Client: My target is an NADPH-dependent FMN reductase-like domain-containing protein, and I have a 92-residue minibinder.

Target sequence: MPAPYSIVALVGSLRKESFTLKIANALAKLAPASLRIDVTMLNGLSFFNQDLEANPPADWLALRDKLKASNGVLVLTPEYNRSIPGVLKNAIDVASRPYGHSSFLGKPVGIISNSPSPLGGVAAAKHLQNIMPGISGPIMGQPEIYLNHVSDAFGDNGELVKDSLKAVLQQYLEAFAVFVAKQNG

Starting design: GLDIEALDKGDSYADILDVLKKSLEDASKGKAKVEVEYEEKDGKIDWIYIKIYFKKDGKIKEDRSFYLFLNSNSEELREALKEFLRINFPDF

Modelled complex:
Amino acid sequence: MPAPYSIVALVGSLRKESFTLKIANALAKLAPASLRIDVTMLNGLSFFNQDLEANPPADWLALRDKLKASNGVLVLTPEYNRSIPGVLKNAIDVASRPYGHSSFLGKPVGIISNSPSPLGGVAAAKHLQNIMPGISGPIMGQPEIYLNHVSDAFGDNGELVKDSLKAVLQQYLEAFAVFVAKQNG
Amino acid sequence: GLDIEALDKGDSYADILDVLKKSLEDASKGKAKVEVEYEEKDGKIDWIYIKIYFKKDGKIKEDRSFYLFLNSNSEELREALKEFLRINFPDF
Repeated sequence: MPAPYSIVALVGSLRKESFTLKIANALAKLAPASLRIDVTMLNGLSFFNQDLEANPPADWLALRDKLKASNGVLVLTPEYNRSIPGVLKNAIDVASRPYGHSSFLGKPVGIISNSPSPLGGVAAAKHLQNIMPGISGPIMGQPEIYLNHVSDAFGDNGELVKDSLKAVLQQYLEAFAVFVAKQNG
Repeated sequence: GLDIEALDKGDSYADILDVLKKSLEDASKGKAKVEVEYEEKDGKIDWIYIKIYFKKDGKIKEDRSFYLFLNSNSEELREALKEFLRINFPDF
């Protein structure tokens, strides 16, 4: 049986009760057998500072190594001020450096946003679509997924209980699995 | 371009979504064909799927698709769709 493609799911929230984390956990549980999703929290990631590049903090190196070892990346973001949260931008800054050595290089990327705003974080998702082509492999262009406030989709233990969201996430993961396989041969 | 305020004229979910489809197709001057699917649950829009086909020389050359998971009443739906249009089609 072939080993699954490894996927790093970057969670754009530090909050343990965030819907972004709950969506990430649901994706990991719904993943087809061809994918293994590592839900990667960004807590404790030192802020990017170019003065540190000669002697990078261990937390930078750990994130970079995890991304380099992966076959693809899911970027999961809430929306703050019509953009991505600072913690997610910092992770991208850290992992895209040093120049010419992006840890995202060649990696297929998927984007899912969520927000209580009217259109589920569309502005944050668009900013990622502007950012990632400069530093990664191809971005899966469809389906685009924007999730409005999904509080009724999760039970008391954070498990996904809403069949319609489950179906949407499963369809997304099926498309992403094909996309990743195509990119990785 | 787009008449975003036309979305205020639809009363039912189906009417609002028909206005969305028509507005995009009209603003594209026949270069886009729009399909919309949706599901209601408990009196609210549960999700929307929007597929937009872009034509060149009478043939579909590219498409874009969107899943909008809204859990919205009609007022929330109108506001979500106005934002969708502003963000995704600012030049229409």

How does the design sit?

Consultant: Every structure and outcome here is a model's prediction, with no experiment behind it. The binder's third strand pairs with the target backbone at E144, Y146 and N148. Binder Y67 rests on target P143, I145 and V168, and binder F69 among target L147, V150, K162, S164 and L165. The binder's third helix covers target P118, L119, V122 and K126, and reaches R82. Throughout, R82 and all residues numbered above 100 are the target's; the rest are the binder's. Each mutant is compared with its parent, the best design so far.

Client: Evaluate the effect of S65K with F69Y on affinity.

Consultant: Predicted affinity increases, and this mutant becomes the parent. Both strand positions keep their backbone pairing. K65 lies against target Q142 and P143, while Y69 adds a hydrogen bond to D152, plausibly through its new hydroxyl. Binder W47 also gains contact with S164 and L165. Either replacement could be responsible.

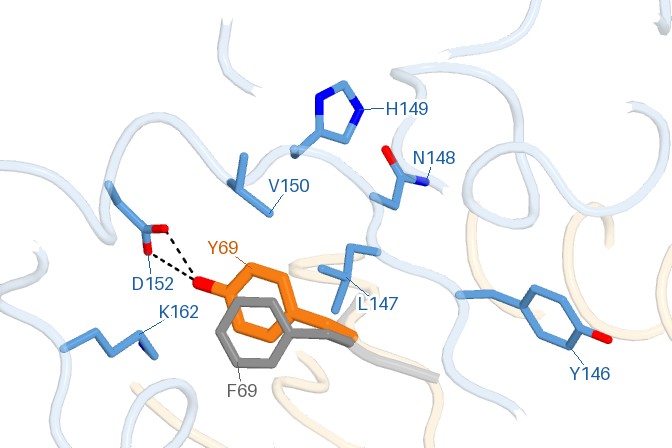
F69Y near target L147, V150, D152 and K162, with the old side chain gray, the new one orange and target residues blue. The close-ups each come from a single predicted structure, whose polar contacts are dashed; a bond that most other predictions lack is treated as absent in the text.

Client: Comment on whether D63K with K65R favours or disfavours binding.

Consultant: It is predicted to do neither, so the parent stays. Position 63 gives up its hydrogen bonds to target Q142, R65 behaves much like the lysine, and binder N71 gains a hydrogen bond to the H149 backbone. These changes may offset one another.

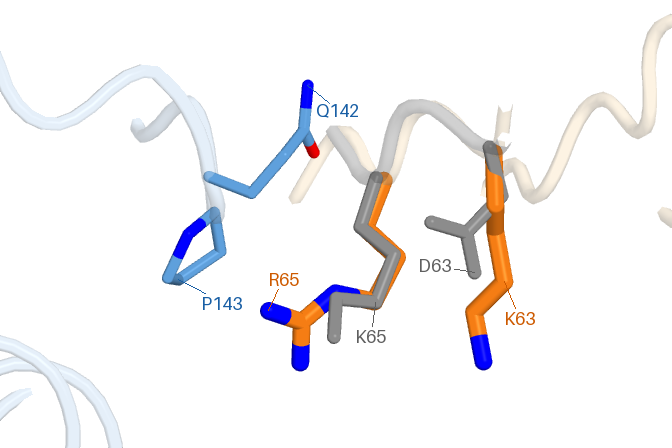
K65R and D63K beside target Q142 and P143.

Client: Would W47F with E79F tighten or loosen the grip?

Consultant: Loosen it, the model says. On the second strand, W47 touches target L147, S164, L165 and V168, whereas the smaller F47 reaches only V168 and lacks the ring nitrogen to hydrogen-bond with S164. Helix position 79 only grazes P118 either way, so losing tryptophan is the likelier cause.

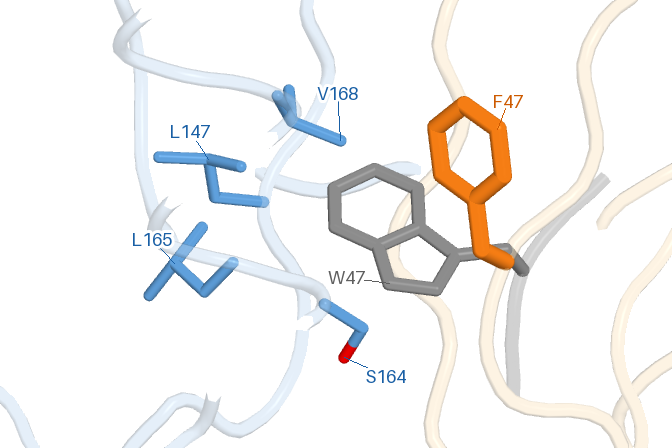
W47F near target L147, S164, L165 and V168.

Client: Would ordering E25K, Y69E, N71D and N88V together give me a better binder?

Consultant: No, a worse binder is predicted, with a shifted pose. E69 forms a salt bridge with target K162 but loses the bond to D152, and V88 cannot keep the helix's hydrogen bond to K126. Loop position 71 stays marginal, and position 25 makes no lasting contact. The new charge pair appears insufficient to cover the losses.

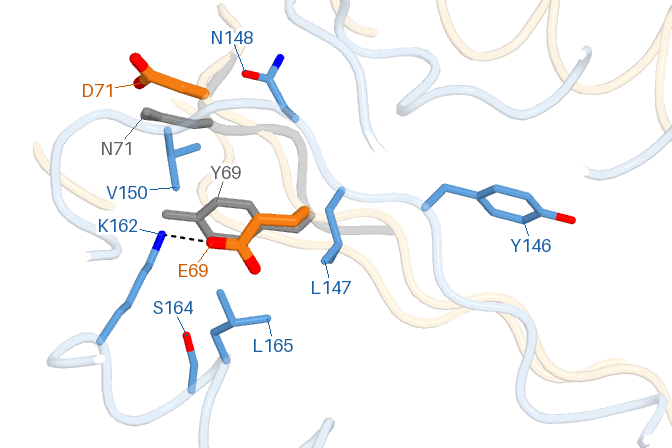
Y69E and N71D near target L147, V150 and K162.

Client: What do F66Y and E83P do to affinity?

Consultant: Computed affinity decreases. Y66 keeps its contact with target E144 but leaves Y146. P83 still touches L119 but forfeits the salt bridge to R82, and binder L68 comes off L119. Proline, lacking a backbone amide hydrogen, may also unsettle the third helix.

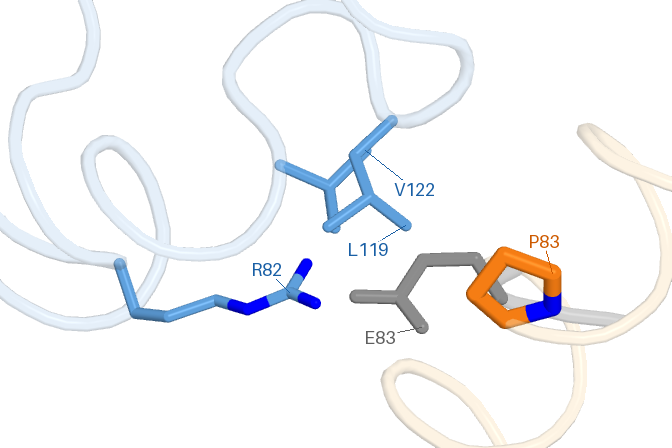
E83P near target R82, L119 and V122.

Client: Does F66Y with Y67L favour or disfavour binding?

Consultant: It strongly favours predicted binding, and both replacements enter the parent. L67 preserves the strand pairing and contacts with target P143, I145 and V168, and lies against Q171 where tyrosine made a hydrogen bond. Binder Y49 now meets Q171 too, while Y66 again touches only E144. A compact leucine may fit this largely nonpolar patch better, though its effect is not isolated.

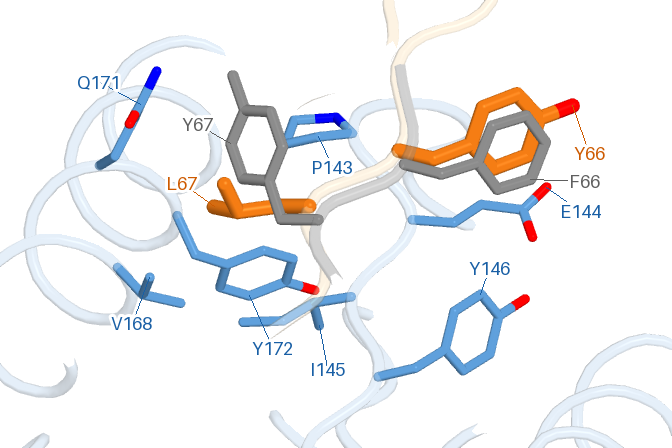
Y67L and F66Y near target P143, E144, I145, V168 and Q171.

Client: Would D63N with Y69V tighten or loosen the grip?

Consultant: Loosen it greatly, by prediction. N63 retains a hydrogen bond to target Q142. V69 keeps the backbone pairing and touches L147, L165 and V168, but loses V150, S164 and K162, including the parent's hydrogen bond to K162. Valine is probably too short to fill this site.

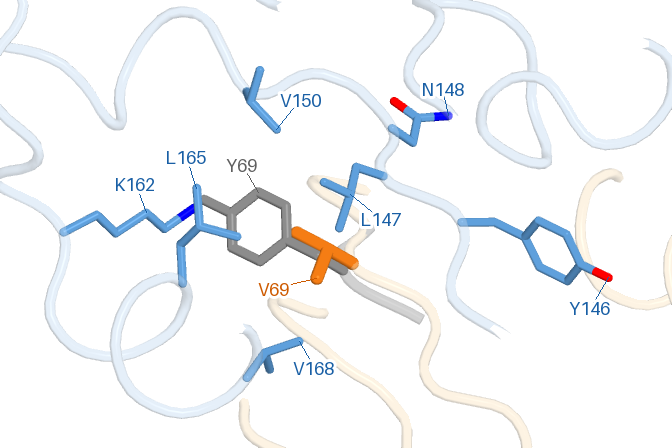
Y69V among target L147, V150, K162 and L165.

Client: Would ordering Y66F with L68F improve on what I have?

Consultant: No, expect a worse binder. Position 66 touches target E144 with either ring. L68 spans L119 and Y146, but F68 holds only Y146, and binder L70 slips off N148. The bulkier ring at 68 may fit poorly, although both replacements could contribute.

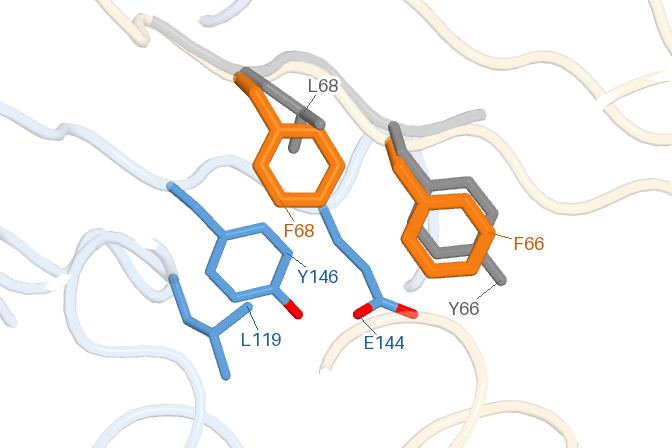
L68F and Y66F beside target L119, E144 and Y146.

Client: Evaluate K65G, Y66P, Y69V and N88A together.

Consultant: Predicted affinity falls sharply. The model cannot place this mutant reliably, so its contacts are unknown. In the parent, these positions supply strand pairing, the broad Y69 contact and a hydrogen bond to target K126. Flexible glycine beside proline could well disrupt the pairing strand.

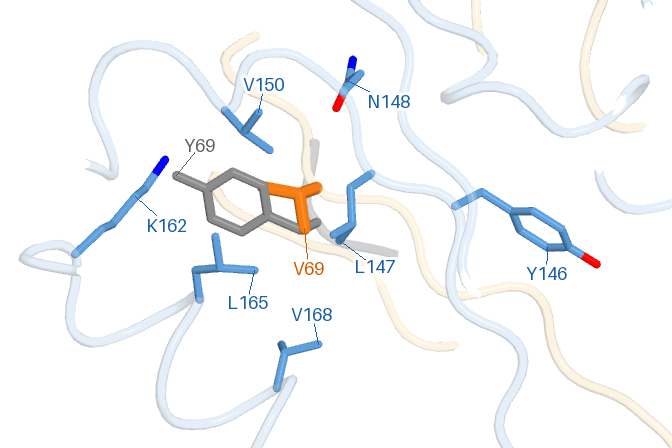
Y69V with target Y146, L147, N148 and K162.

Client: Comment on whether K41W with S72I favours binding.

Consultant: It disfavours binding in the model. First-strand position 41 only brushes target K162 before and after, and I72, in a loop, merely skims N148 and H149. Neither hydrophobic side chain seems to find a seat, while binder L70 loses N148 and N71 loses its hydrogen bond to K162.

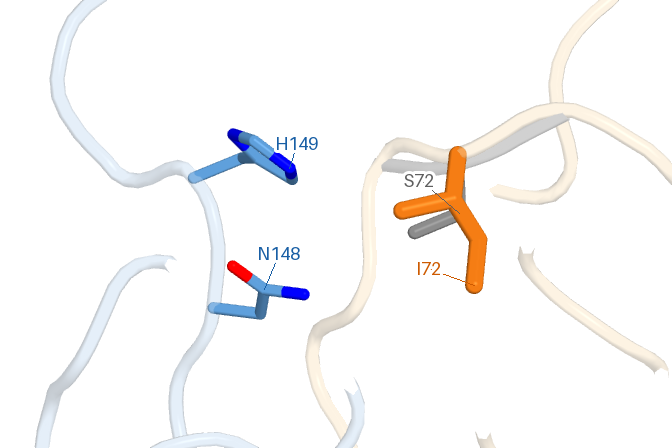
S72I near target N148 and H149.

Client: Would K41M with Y69K tighten or loosen the grip?

Consultant: The predicted grip is far looser, and no dependable bound arrangement emerges. K41 is peripheral in the parent, whereas Y69 is well embedded. My inference is that lysine at 69 sacrifices the ring's packing and brings a positive charge near target K162.

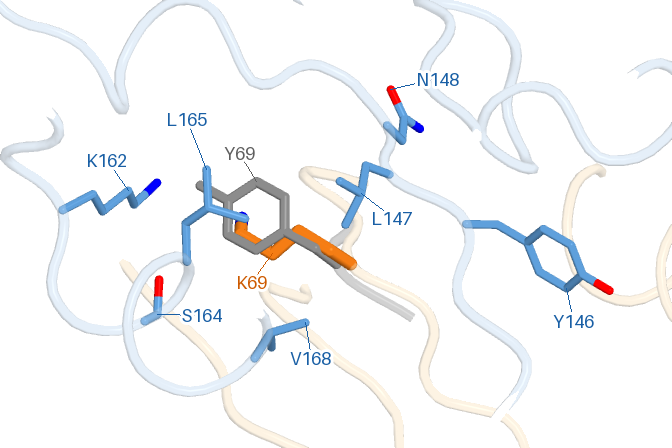
Y69K with target L147, K162, S164 and L165.

Client: Would ordering L70D with N88D give me a better binder?

Consultant: No, a much worse one is predicted. In the loop, D70 largely loses leucine's contact with target N148. On the helix, D88 turns a hydrogen bond with K126 into a salt bridge, but also sits near negatively charged E144. Repulsion and lost packing may outweigh that bridge.

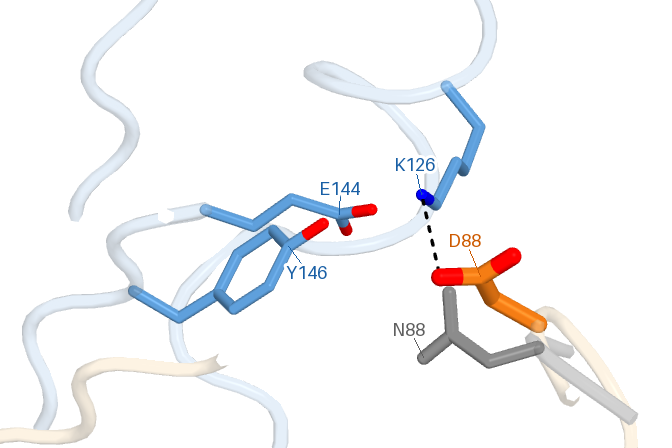
N88D near target K126, E144 and Y146.

Client: How do K29G, D63K, F84L and I87Y together affect affinity?

Consultant: Modelled affinity increases, and all four pass into the parent. Y87 keeps isoleucine's contacts with target V122 and K126, adds A123 and hydrogen-bonds to R82. L84 still covers L119, K63 holds Q142 through a backbone hydrogen bond, and loop position 29 has no stable contact. Tyrosine's ring and polar tip seem suited to this mixed surface, but the credit cannot be separated.

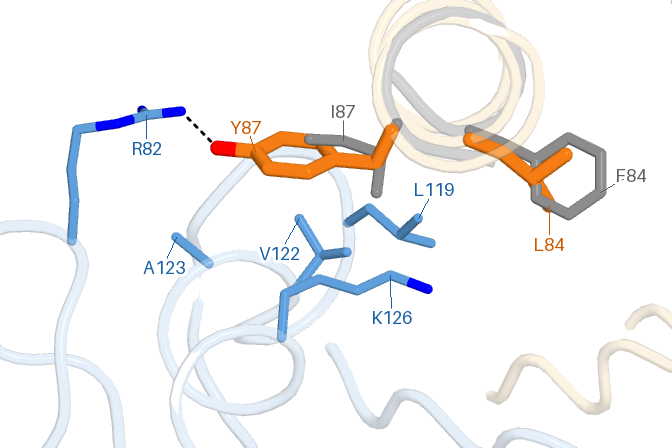
I87Y and F84L near target R82, L119, V122, A123 and K126.

Client: Does L70Y with E83G favour or disfavour binding?

Consultant: It heavily disfavours predicted binding. Y70 rests on target N148 as leucine does. E83 lies against P118 and L119 in the parent, while G83 scarcely reaches L119, and binder L68 loses L119 too. Glycine probably removes useful packing and weakens the helix.

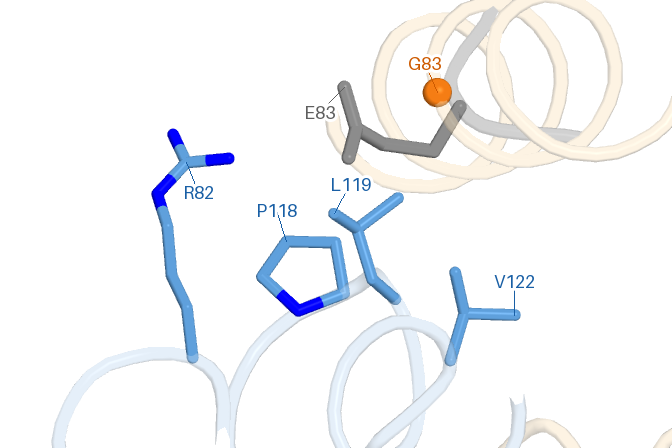
E83G near target R82, P118 and L119.

Client: Would I52V with N73D tighten or loosen the grip?

Consultant: Neither, likely; the prediction is about level and the parent stays. Position 52 on the second strand and position 73 in a loop make no persistent target contact before or after, which fits that result.

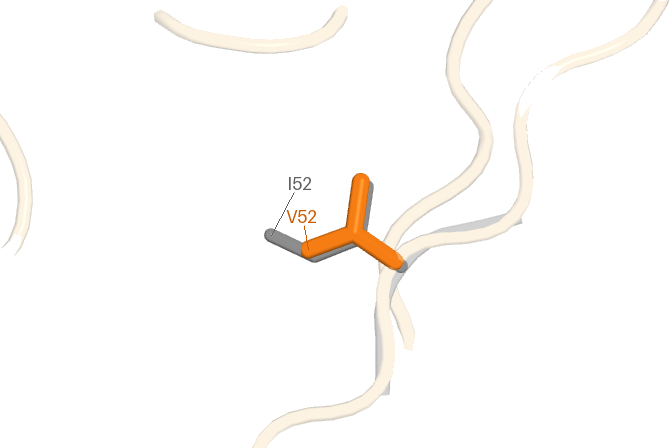
I52V, with no target residue close enough to draw.

Client: Would ordering Y69T with Y87F get me a better binder?

Consultant: No, expect a far worse binder. T69 keeps the strand pairing and adds a hydrogen bond to the target's N148 backbone, but loses V150, K162 and S164. F87 keeps its packing but, without the hydroxyl, loses the bond to R82. Both losses may matter.

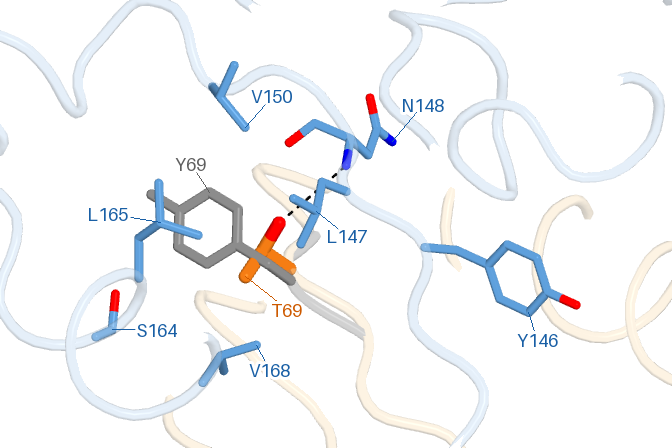
Y69T among target L147, N148, V150 and L165.

Client: Evaluate the combination of Y66F, L67A, L70E and A80S.

Consultant: Computed affinity drops steeply. A67 loses target P143 and V168, along with its backbone bond to Y146, and E70 only grazes N148 and P118. F66 still touches E144. S80 gains a hydrogen bond to the P118 backbone, apparently too little to make up for the two leucines.

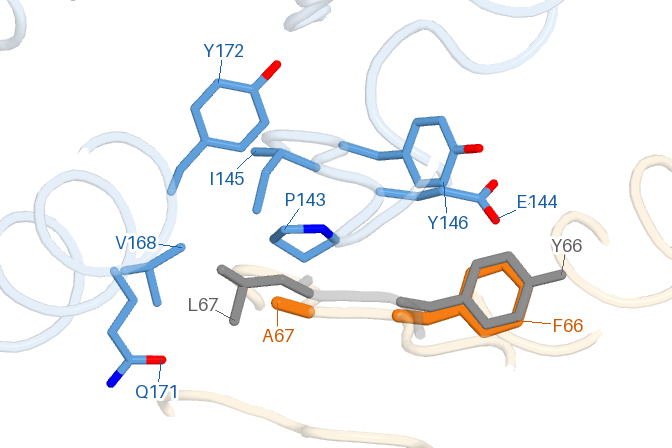
L67A and Y66F near target P143, E144, Y146 and V168.

Client: Comment on whether K65R with L70M favours or disfavours binding.

Consultant: It does neither in the prediction, so the parent stands. R65 keeps lysine's contacts and adds hydrogen bonding to target Q142, while M70 sits more loosely by N148. Gain and loss may cancel.

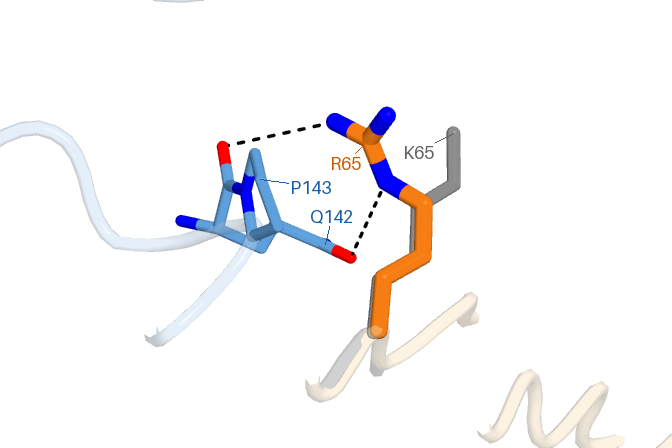
K65R beside target Q142 and P143.

Client: Which design is best overall?

Consultant: The current parent, carrying K29G, D63K, S65K, F66Y, Y67L, F69Y, F84L and I87Y. It is predicted to bind far better than the start, with a confidently modelled interface.

Final design: GLDIEALDKGDSYADILDVLKKSLEDASGGKAKVEVEYEEKDGKIDWIYIKIYFKKDGKIKEKRKYLLYLNSNSEELREALKELLRYNFPDF

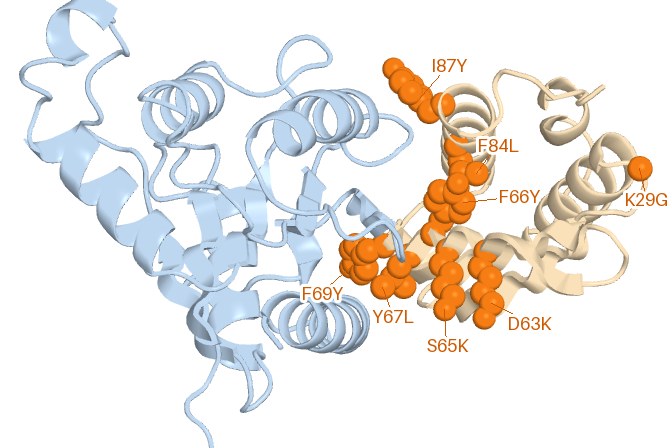
The whole final complex, with the target pale blue, the binder pale orange and side chains that differ from the start as orange spheres.

Client: What does this target want from a binder?

Consultant: The predictions favour a strand paired with target E144, Y146 and N148, flanked by well-fitting side chains. Because replacements come in groups, individual preferences are inferences. Binder position 69 appears to want tyrosine, spanning target L147, V150 and L165 with its hydroxyl near D152 or K162. Leucine suits 67, against P143 and V168, and 68, between L119 and Y146. Lysine or arginine serves at 65, tryptophan at 47, and leucine or methionine at 70.

On the helix, the predictions favour E83 and L84 over target L119, tyrosine at 87 reaching R82, and neutral asparagine at 88 bonding to K126. They argue against short or charged residues at 69, alanine at 67, acids at 70 or 88, and glycine or proline within the contacting strand or helix. An added salt bridge or hydrogen bond is not expected to make up reliably for lost packing.